Mutating an antibody against a RelE/ParE family toxin

The target is a type II toxin-antitoxin system RelE/ParE family toxin from Oxalobacteraceae.

Target sequence: MARQIIWSDSATEDIEAIADRIAQDSQSNASRVVKKILAVADDLDRFPHLGAVVPEANDANLRQRIVFHYRLIYRIELDTINILAVIHARRRLRNR

Starting antibody Fv, the first baseline, numbered sequentially along each chain: VH: EVQLVESGGGLVQPGGSLKLSCAASGFTFTDDRSNWVRQAPGKGLEWVARIRSKPNSYDTYYADSVKDRFTISRDDSKNTAYLQMNNLKTEDTAVYYCAREDLHYPGGIDYWGQGTLVTVSS VL: QTVVTQEPSLTVSPGGTVTLTCGSSTGSVYDLLRVNWVQQKPGQAPRGLIGSMGTRFSGTPARFSGSLLGGKAALTLSGVQPEDEAEYYCLLFGSSHHVFGGGTKLTVL

The two are predicted to dock like this:
């Protein structure tokens, strides 16, 4: 089932902030991390249920993938996959 | 099909005001960011303003050249973005485009309207 | 006061290859996350050509590709066609401001 992948404004800000933070130390590593996060997100429409259920949310459609030190958090909908956040692996979703 | 239709342009004297509208159809307007971009005659493109979606509290951003004179807004129930332009100057003379920032691509401005001409002249 | 710099004009023969560049006054362009390319043909409204990470928008021919080149964003046209004669703008997204380059006028001779 092919779903469109849609990035929220908040998730867009998250990945931009991650890129800027890493680039202070290594621009090439910032590029690598961003590229990997986007690649994992692009692959979600093929296997949306491979991501684990978000443990702090009691909702089977709220999923996450771990990419390096980040949680890529998304919601599975009928026609879309909504990328909601990209936060550090030690952060809880509601603390954003 | 995605369509963006600007309206409200015209001739105005310096110091005057105009309000531009951008009617959107063929996509889920409420999910996207909306931008205004202008092009003075014979010149390049200049970004003017951006408004974010409702989950981001409709945050607004402006180019320094228009800050405090222009106000971007949106009415999601009408699928319409607006640009209120006050205290207009001759250097504001341009074709004004609205442009969709598609959520499919972070930072993806893909569709543009055909523009509406604003002329600020004595 | 970010300034985005592009070549003012370039000329290429039909079937040739040309690369347009986009540099920022604030430092190197190190990823394409916040880079877009916009095409405007004479007398027409602009249209989006390439979005984030070099992704071609719908209707963009495969001969257009976005990349990084020496600290700048780059747009490469391979196998240029006469209808590619246009002005090309790069757009850099900032945290609060978006900035267009001055545009490159591409002439196909």
């Amino acid at each position: 089932m092919a779903r469109q992948i849609i990035w929220s404004d908040s998730a867009t800000e998250d990945i931009e902030a991650i890129a800027d933070r890493i680039a202070q130390d290594s621009q090439s590593n910032a590029s690598r991390v961003v590229k990997k996060i986007l690649a994992v997100a692009d692959d979600l429409d093929r296997f949306p249920h491979l991501g684990a259920v978000v443990p702090e949310a009691n909702d089977a459609n709220l999923r996450q993938r771990i990419v390096f030190h980040y949680r890529l958090i998304y919601r599975i909908e009928l026609d879309t996959i909504n990328i909601l956040a990209v936060i550090h692996a030690r952060r809880r979703l509601r603390n954003r | 099909e995605v369509q963006l239709v600007e309206s409200g342009g015209g001739l105005v004297q310096p110091g005057g005001s105009l309000k531009l509208s951008c009617a959107a159809s063929g996509f889920t307007f409420t999910d996207d960011r909306s931008n205004w971009v202008r092009q003075a005659p014979g010149k390049g493109l200049e970004w003017v303003a951006r408004i974010r979606s409702k989950p981001n509290s409709y945050d607004t951003y402006y180019a320094d050249s228009v800050k405090d004179r222009f106000t971007i807004s949106r009415d999601d129930s009408k699928n319409t973005a607006y640009l209120q332009m006050n205290n207009l100057k001759t250097e504001d003379t341009a074709v004004y485009y609205c442009a969709r920032e598609d959520l499919h691509y972070p930072g993806g401005i893909d569709y543009w309207g055909q523009g509406t001409l604003v002329t600020v002249s004595s | 006061q970010t300034v985005v710099t592009q070549e003012p004009s370039l000329t290429v023969s039909p079937g040739g290859t040309v690369t347009l560049t986009c540099g920022s006054s604030t430092g190197s362009v190190y990823d394409l996350l916040r880079v877009n390319w916009v095409q405007q043909k004479p007398g027409q409204a602009p249209r989006g050509l390439i979005g984030s990470m070099g992704t071609r928008f719908s209707g963009t021919p495969a001969r257009f590709s976005g990349s990084l080149l020496g600290g700048k964003a780059a747009l490469t046209l391979s196998g240029v066609q006469p209808e590619d004669e246009a002005e090309y703008y790069c757009l850099l997204f900032g945290s609060s401001h978006h900035v267009f380059g001055g545009g490159t006028k591409l002439t196909v001779l």

All structures and binding outcomes here are computed predictions, not measurements.

Candidate 1 combines light-chain Y30E and R34N. Y30 hydrogen-bonds to target D20 and rests against A23 and Q27, while R34 touches target E16 and forms a salt bridge with D20. What do these mutations do to affinity?

Result: They sharply lower predicted affinity. The antibody has no reliable placement, so its new contacts are unknown. Removing a positive charge and adding a negative one beside an acidic stretch of helix is probably unfavorable, though neither mutation is tested alone.

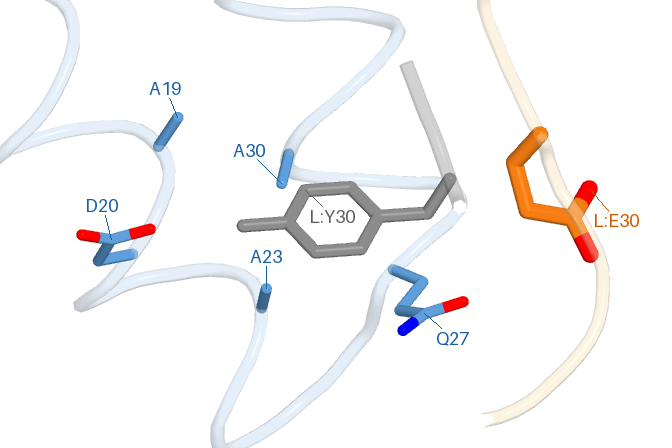
Light-chain Y30E, with the old side chain gray, the new one orange, and target A19, D20, A23 and Q27 blue. Each close-up shows one of several predicted models, with close polar atoms joined by dashes; only those that persist from model to model count as bonds in the text.

Candidate 2 carries heavy-chain L103Q. The leucine lies against target W7, and their backbones share a hydrogen bond. Gain, loss or no change?

Result: A predicted loss, with the binding geometry left uncertain. Glutamine can make the same backbone bond, so this baseline may depend on leucine's nonpolar contact with the tryptophan.

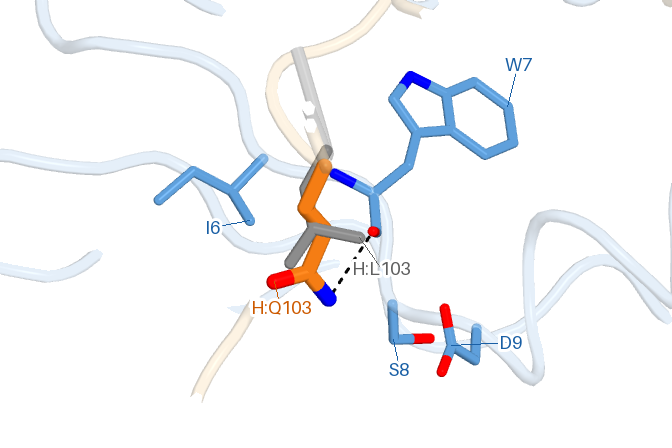
Heavy-chain L103Q beside target I6, W7, S8 and D9.

Candidate 3 makes heavy-chain P55L, at a CDR-H2 proline with no consistent target contact. Would you expect it to help the antibody engage?

Result: No, it should greatly hinder engagement. No dependable complex emerges, and contacts do not explain the loss. Proline's rigidity may shape the loop that presents heavy-chain R52, S53 and N56 to target D9.

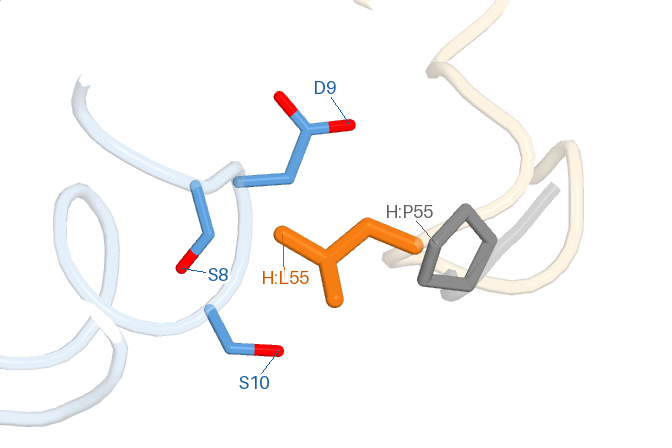
Heavy-chain P55L, overlaid on the baseline pose, near target S8, D9 and S10.

Candidate 4 has heavy-chain S53G. This serine hydrogen-bonds to target D9 through both backbone and side chain. Would glycine be a gain or a loss for binding?

Result: A large predicted loss, with no clear docking position. Glycine removes the hydroxyl and may loosen the loop; either could contribute.

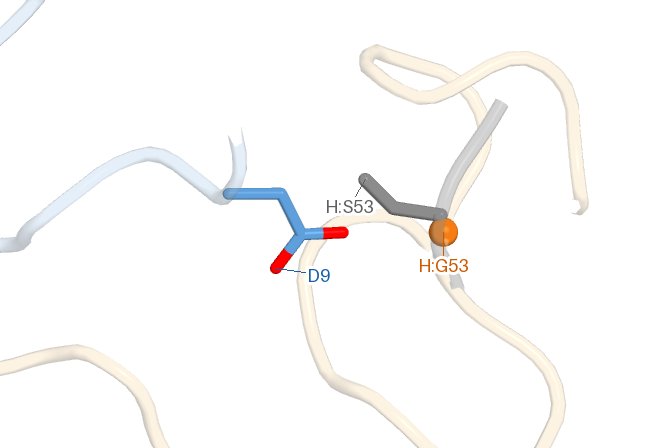
Heavy-chain S53G, overlaid on the baseline pose, with target D9.

Candidate 5 pairs light-chain Y30E and D31V. Y30 meets target D20, A23 and Q27, and D31 touches target S31. What happens to affinity?

Result: Predicted affinity falls, and the new contacts cannot be trusted. Both candidates containing Y30E lose, which fits repulsion from target D20, but each has a second mutation that could be responsible.

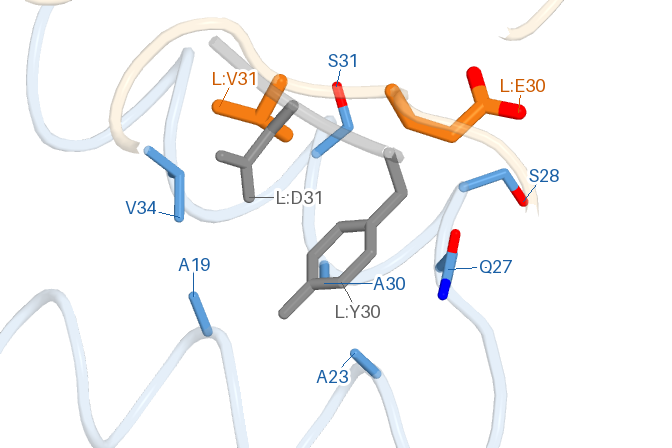
Light-chain Y30E and D31V near target A23, Q27, S31 and V34.

Candidate 6 introduces heavy-chain R33E. The CDR-H1 arginine sits against target D9 and forms a salt bridge with it. Is this a gain, a loss or no change?

Result: A large loss in computed binding. The model finds no convincing arrangement, plausibly because an attractive charge pair becomes two neighboring negative charges.

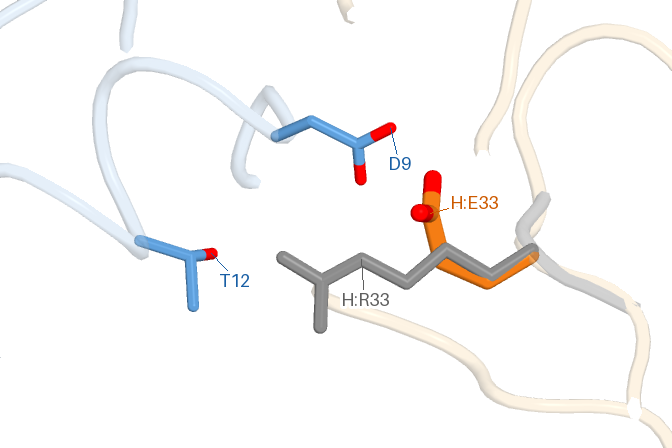
Heavy-chain R33E, superimposed on the baseline pose, with target D9 and T12.

Candidate 7, heavy-chain R33Y, replaces the same partner of target D9 with an aromatic residue. Should this help engagement?

Result: No, it is expected to hinder engagement severely, and the placement is unreliable. Tyrosine can donate a hydrogen bond, but its neutral, rigid ring seems a poor substitute for a flexible, charged side chain.

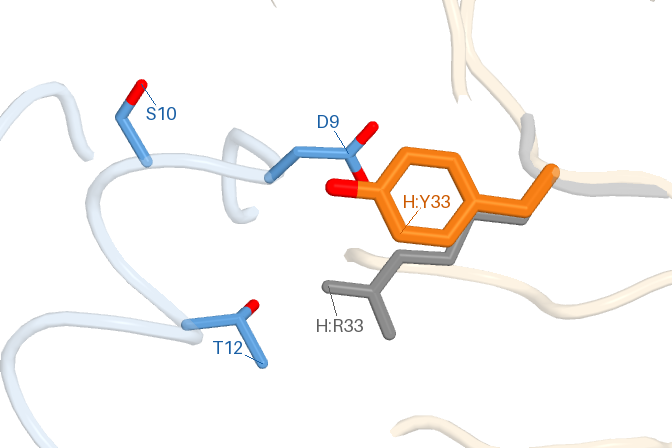
Heavy-chain R33Y, superimposed on the baseline pose, with target D9, S10 and T12.

Candidate 8, heavy-chain R33M, exchanges the arginine bridging to target D9 for a long, nonpolar side chain. Would binding gain or lose?

Result: It loses heavily in the prediction, with no well-defined complex. Length and flexibility appear insufficient without a polar group for the aspartate.

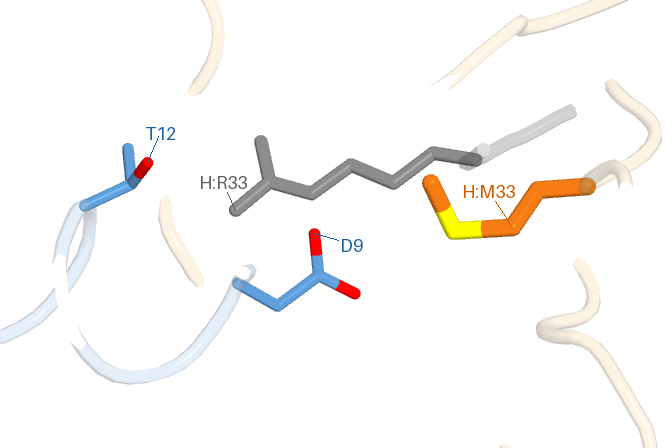
Heavy-chain R33M near target D9 and T12.

Candidate 9 combines heavy-chain H104R and G107R in CDR-H3. H104 touches target Q4, while G107 has no persistent contact. What does the pair do to affinity?

Result: It greatly raises predicted affinity, and both mutations enter the baseline. R104 still touches target Q4, while R107 lies against target T12 and forms a salt bridge with E16. That added charge pair is a plausible cause, though the two mutations cannot be credited separately. The gain comes even though heavy-chain S53 loses its hydrogen bonds to target D9, and heavy-chain L103 its packing against target W7.

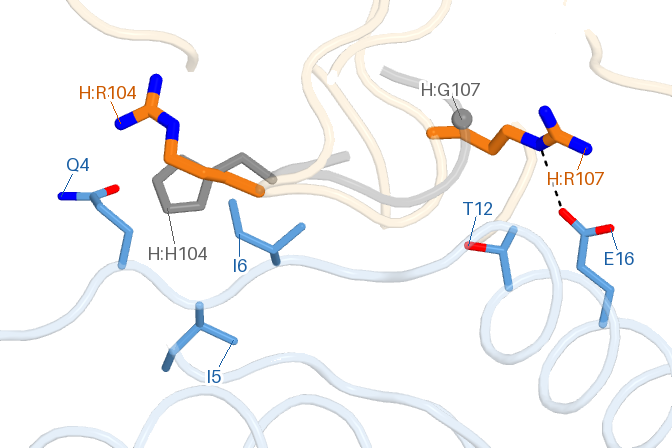
Heavy-chain H104R and G107R with target Q4, I6, T12 and E16.

Candidate 10 carries light-chain L33F. The leucine nestles against target I15, E16 and V34. Gain, loss or no change?

Result: Essentially no predicted change, so the baseline keeps leucine. Phenylalanine retains those contacts and also reaches target T12 and L38. This largely nonpolar patch seems to accommodate a bigger residue without rewarding it.

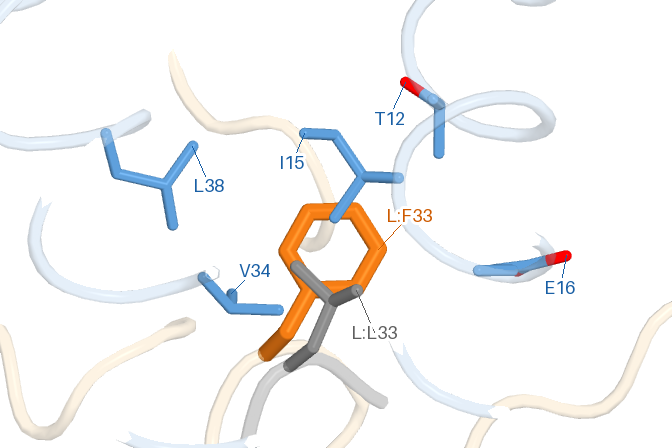
Light-chain L33F among target T12, I15, E16, V34 and L38.

Candidate 11 joins heavy-chain N56Y with light-chain R34S. N56 touches target D9, while R34 contacts target E16 and pairs with D20. Would you expect these mutations to help?

Result: No, they should strongly hinder engagement, and no trustworthy geometry remains. As in candidate 1, a large loss accompanies removal of light-chain R34. This suggests its salt bridge matters, although the bulky tyrosine could also interfere.

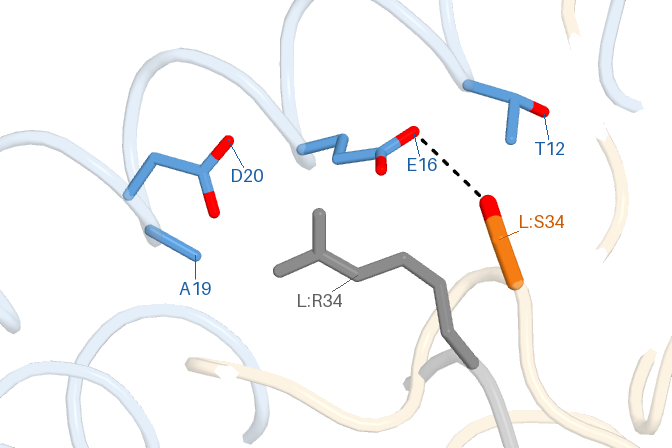
Light-chain R34S near target T12, E16, A19 and D20.

Candidate 12 has heavy-chain R33E and L103N. R33 bridges to target D9, while L103 now touches target I6 and keeps its backbone bond with W7. Would this be a gain or a loss?

Result: A large predicted loss, with contacts unresolved. R33E was very damaging alone in the earlier baseline, so charge reversal may be explanation enough. The effect of L103N is unknown.

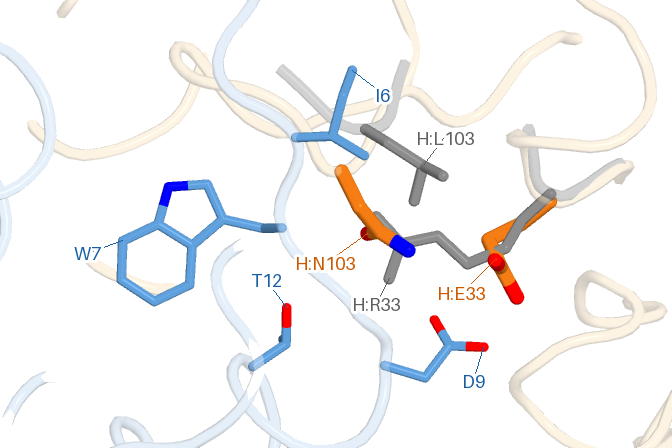
Heavy-chain R33E and L103N, overlaid on the baseline pose, with target I6, W7, D9 and T12.

Candidate 13, heavy-chain R33N, puts a short amide in place of the arginine paired with target D9. What does this do to affinity?

Result: It lowers modelled affinity steeply, leaving the antibody's position uncertain. Asparagine lacks the charge and may be too short to offer a replacement hydrogen bond.

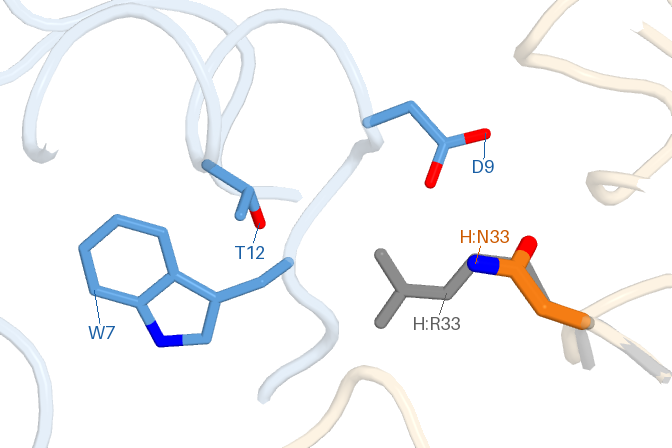
Heavy-chain R33N, overlaid on the baseline pose, with target W7, D9 and T12.

Candidate 14, heavy-chain R33Q, replaces that same salt-bridging arginine with a longer amide. Gain, loss or no change?

Result: A predicted loss, though milder than with asparagine. Glutamine hydrogen-bonds to target D9. Its reach apparently preserves part of the interaction, but a neutral bond does not seem to match the salt bridge. Arginine stays.

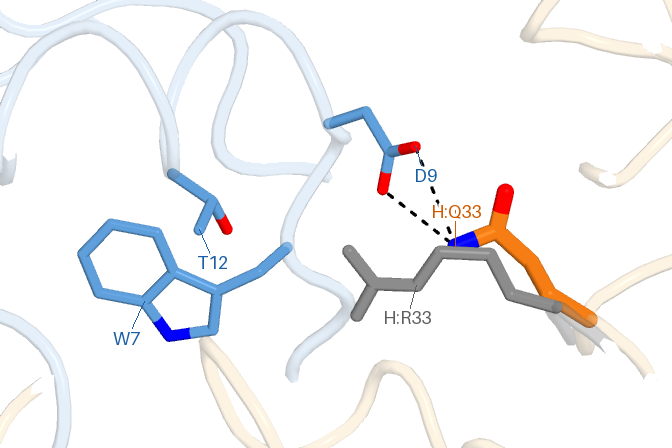
Heavy-chain R33Q near target W7, D9 and T12.

Candidate 15 makes heavy-chain L103Q in the baseline containing H104R and G107R. Here leucine touches target I6 and shares a backbone bond with W7. Would you expect glutamine to help engagement?

Result: Yes, it should help, and it joins the baseline. Q103 keeps both interactions, while heavy-chain P106 gains contact with target T12 and light-chain D31 with target V34. The same mutation was unfavorable in candidate 2. Perhaps leucine becomes dispensable once it no longer lies against W7, and glutamine lets the neighboring loops settle differently.

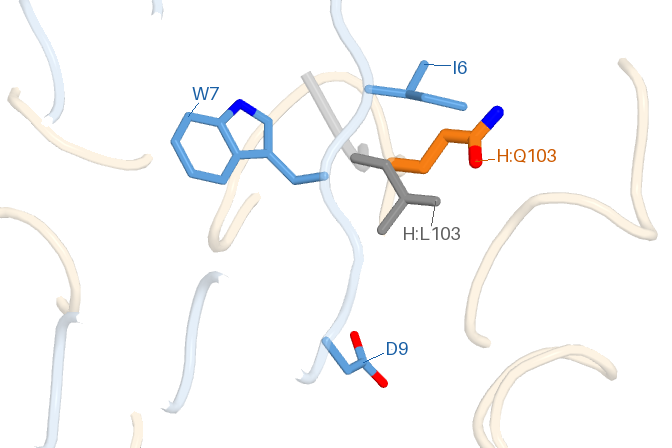
Heavy-chain L103Q beside target I6, W7 and D9.

The best design overall is candidate 15, carrying heavy-chain L103Q, H104R and G107R. Its interface is confidently modelled, and its predicted binding is far better than the starting antibody's.

Final sequence: VH: EVQLVESGGGLVQPGGSLKLSCAASGFTFTDDRSNWVRQAPGKGLEWVARIRSKPNSYDTYYADSVKDRFTISRDDSKNTAYLQMNNLKTEDTAVYYCAREDQRYPRGIDYWGQGTLVTVSS VL: QTVVTQEPSLTVSPGGTVTLTCGSSTGSVYDLLRVNWVQQKPGQAPRGLIGSMGTRFSGTPARFSGSLLGGKAALTLSGVQPEDEAEYYCLLFGSSHHVFGGGTKLTVL

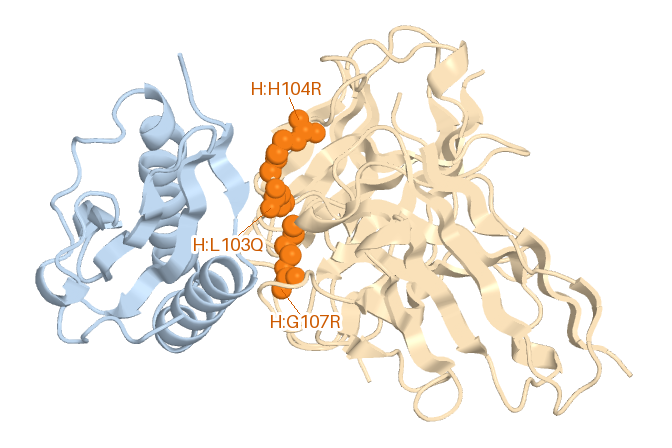
The final complex, with the target pale blue, the antibody pale orange and the side chains that differ from the start as orange spheres.

The predictions favor positive side chains along the target's acidic helix. Heavy-chain R33, R50 and R52 surround target D9, with R52 also reaching E13. Heavy-chain R107 pairs with target E16, and light-chain R34 with target D20. The evidence is strongest for heavy-chain R33, where every replacement tried loses. Heavy-chain R104 and R107 are supported only as a pair, and light-chain R34 only by double mutations.

Around these charges, the favored design keeps a backbone bond from heavy-chain position 103 to the target strand at W7, with glutamine preferred only once the two CDR-H3 arginines are present. Light-chain Y30 lies along target A19 to Q27, while light-chain L33 and M53 cover nonpolar surface around target I15, V34 and L38. Leucine and phenylalanine serve about equally at light-chain position 33.

The predictions argue against putting acidic residues near target D9 or D20, removing the arginines that face them, or disturbing heavy-chain S53 and P55, which may shape their loop even when they do not touch the target.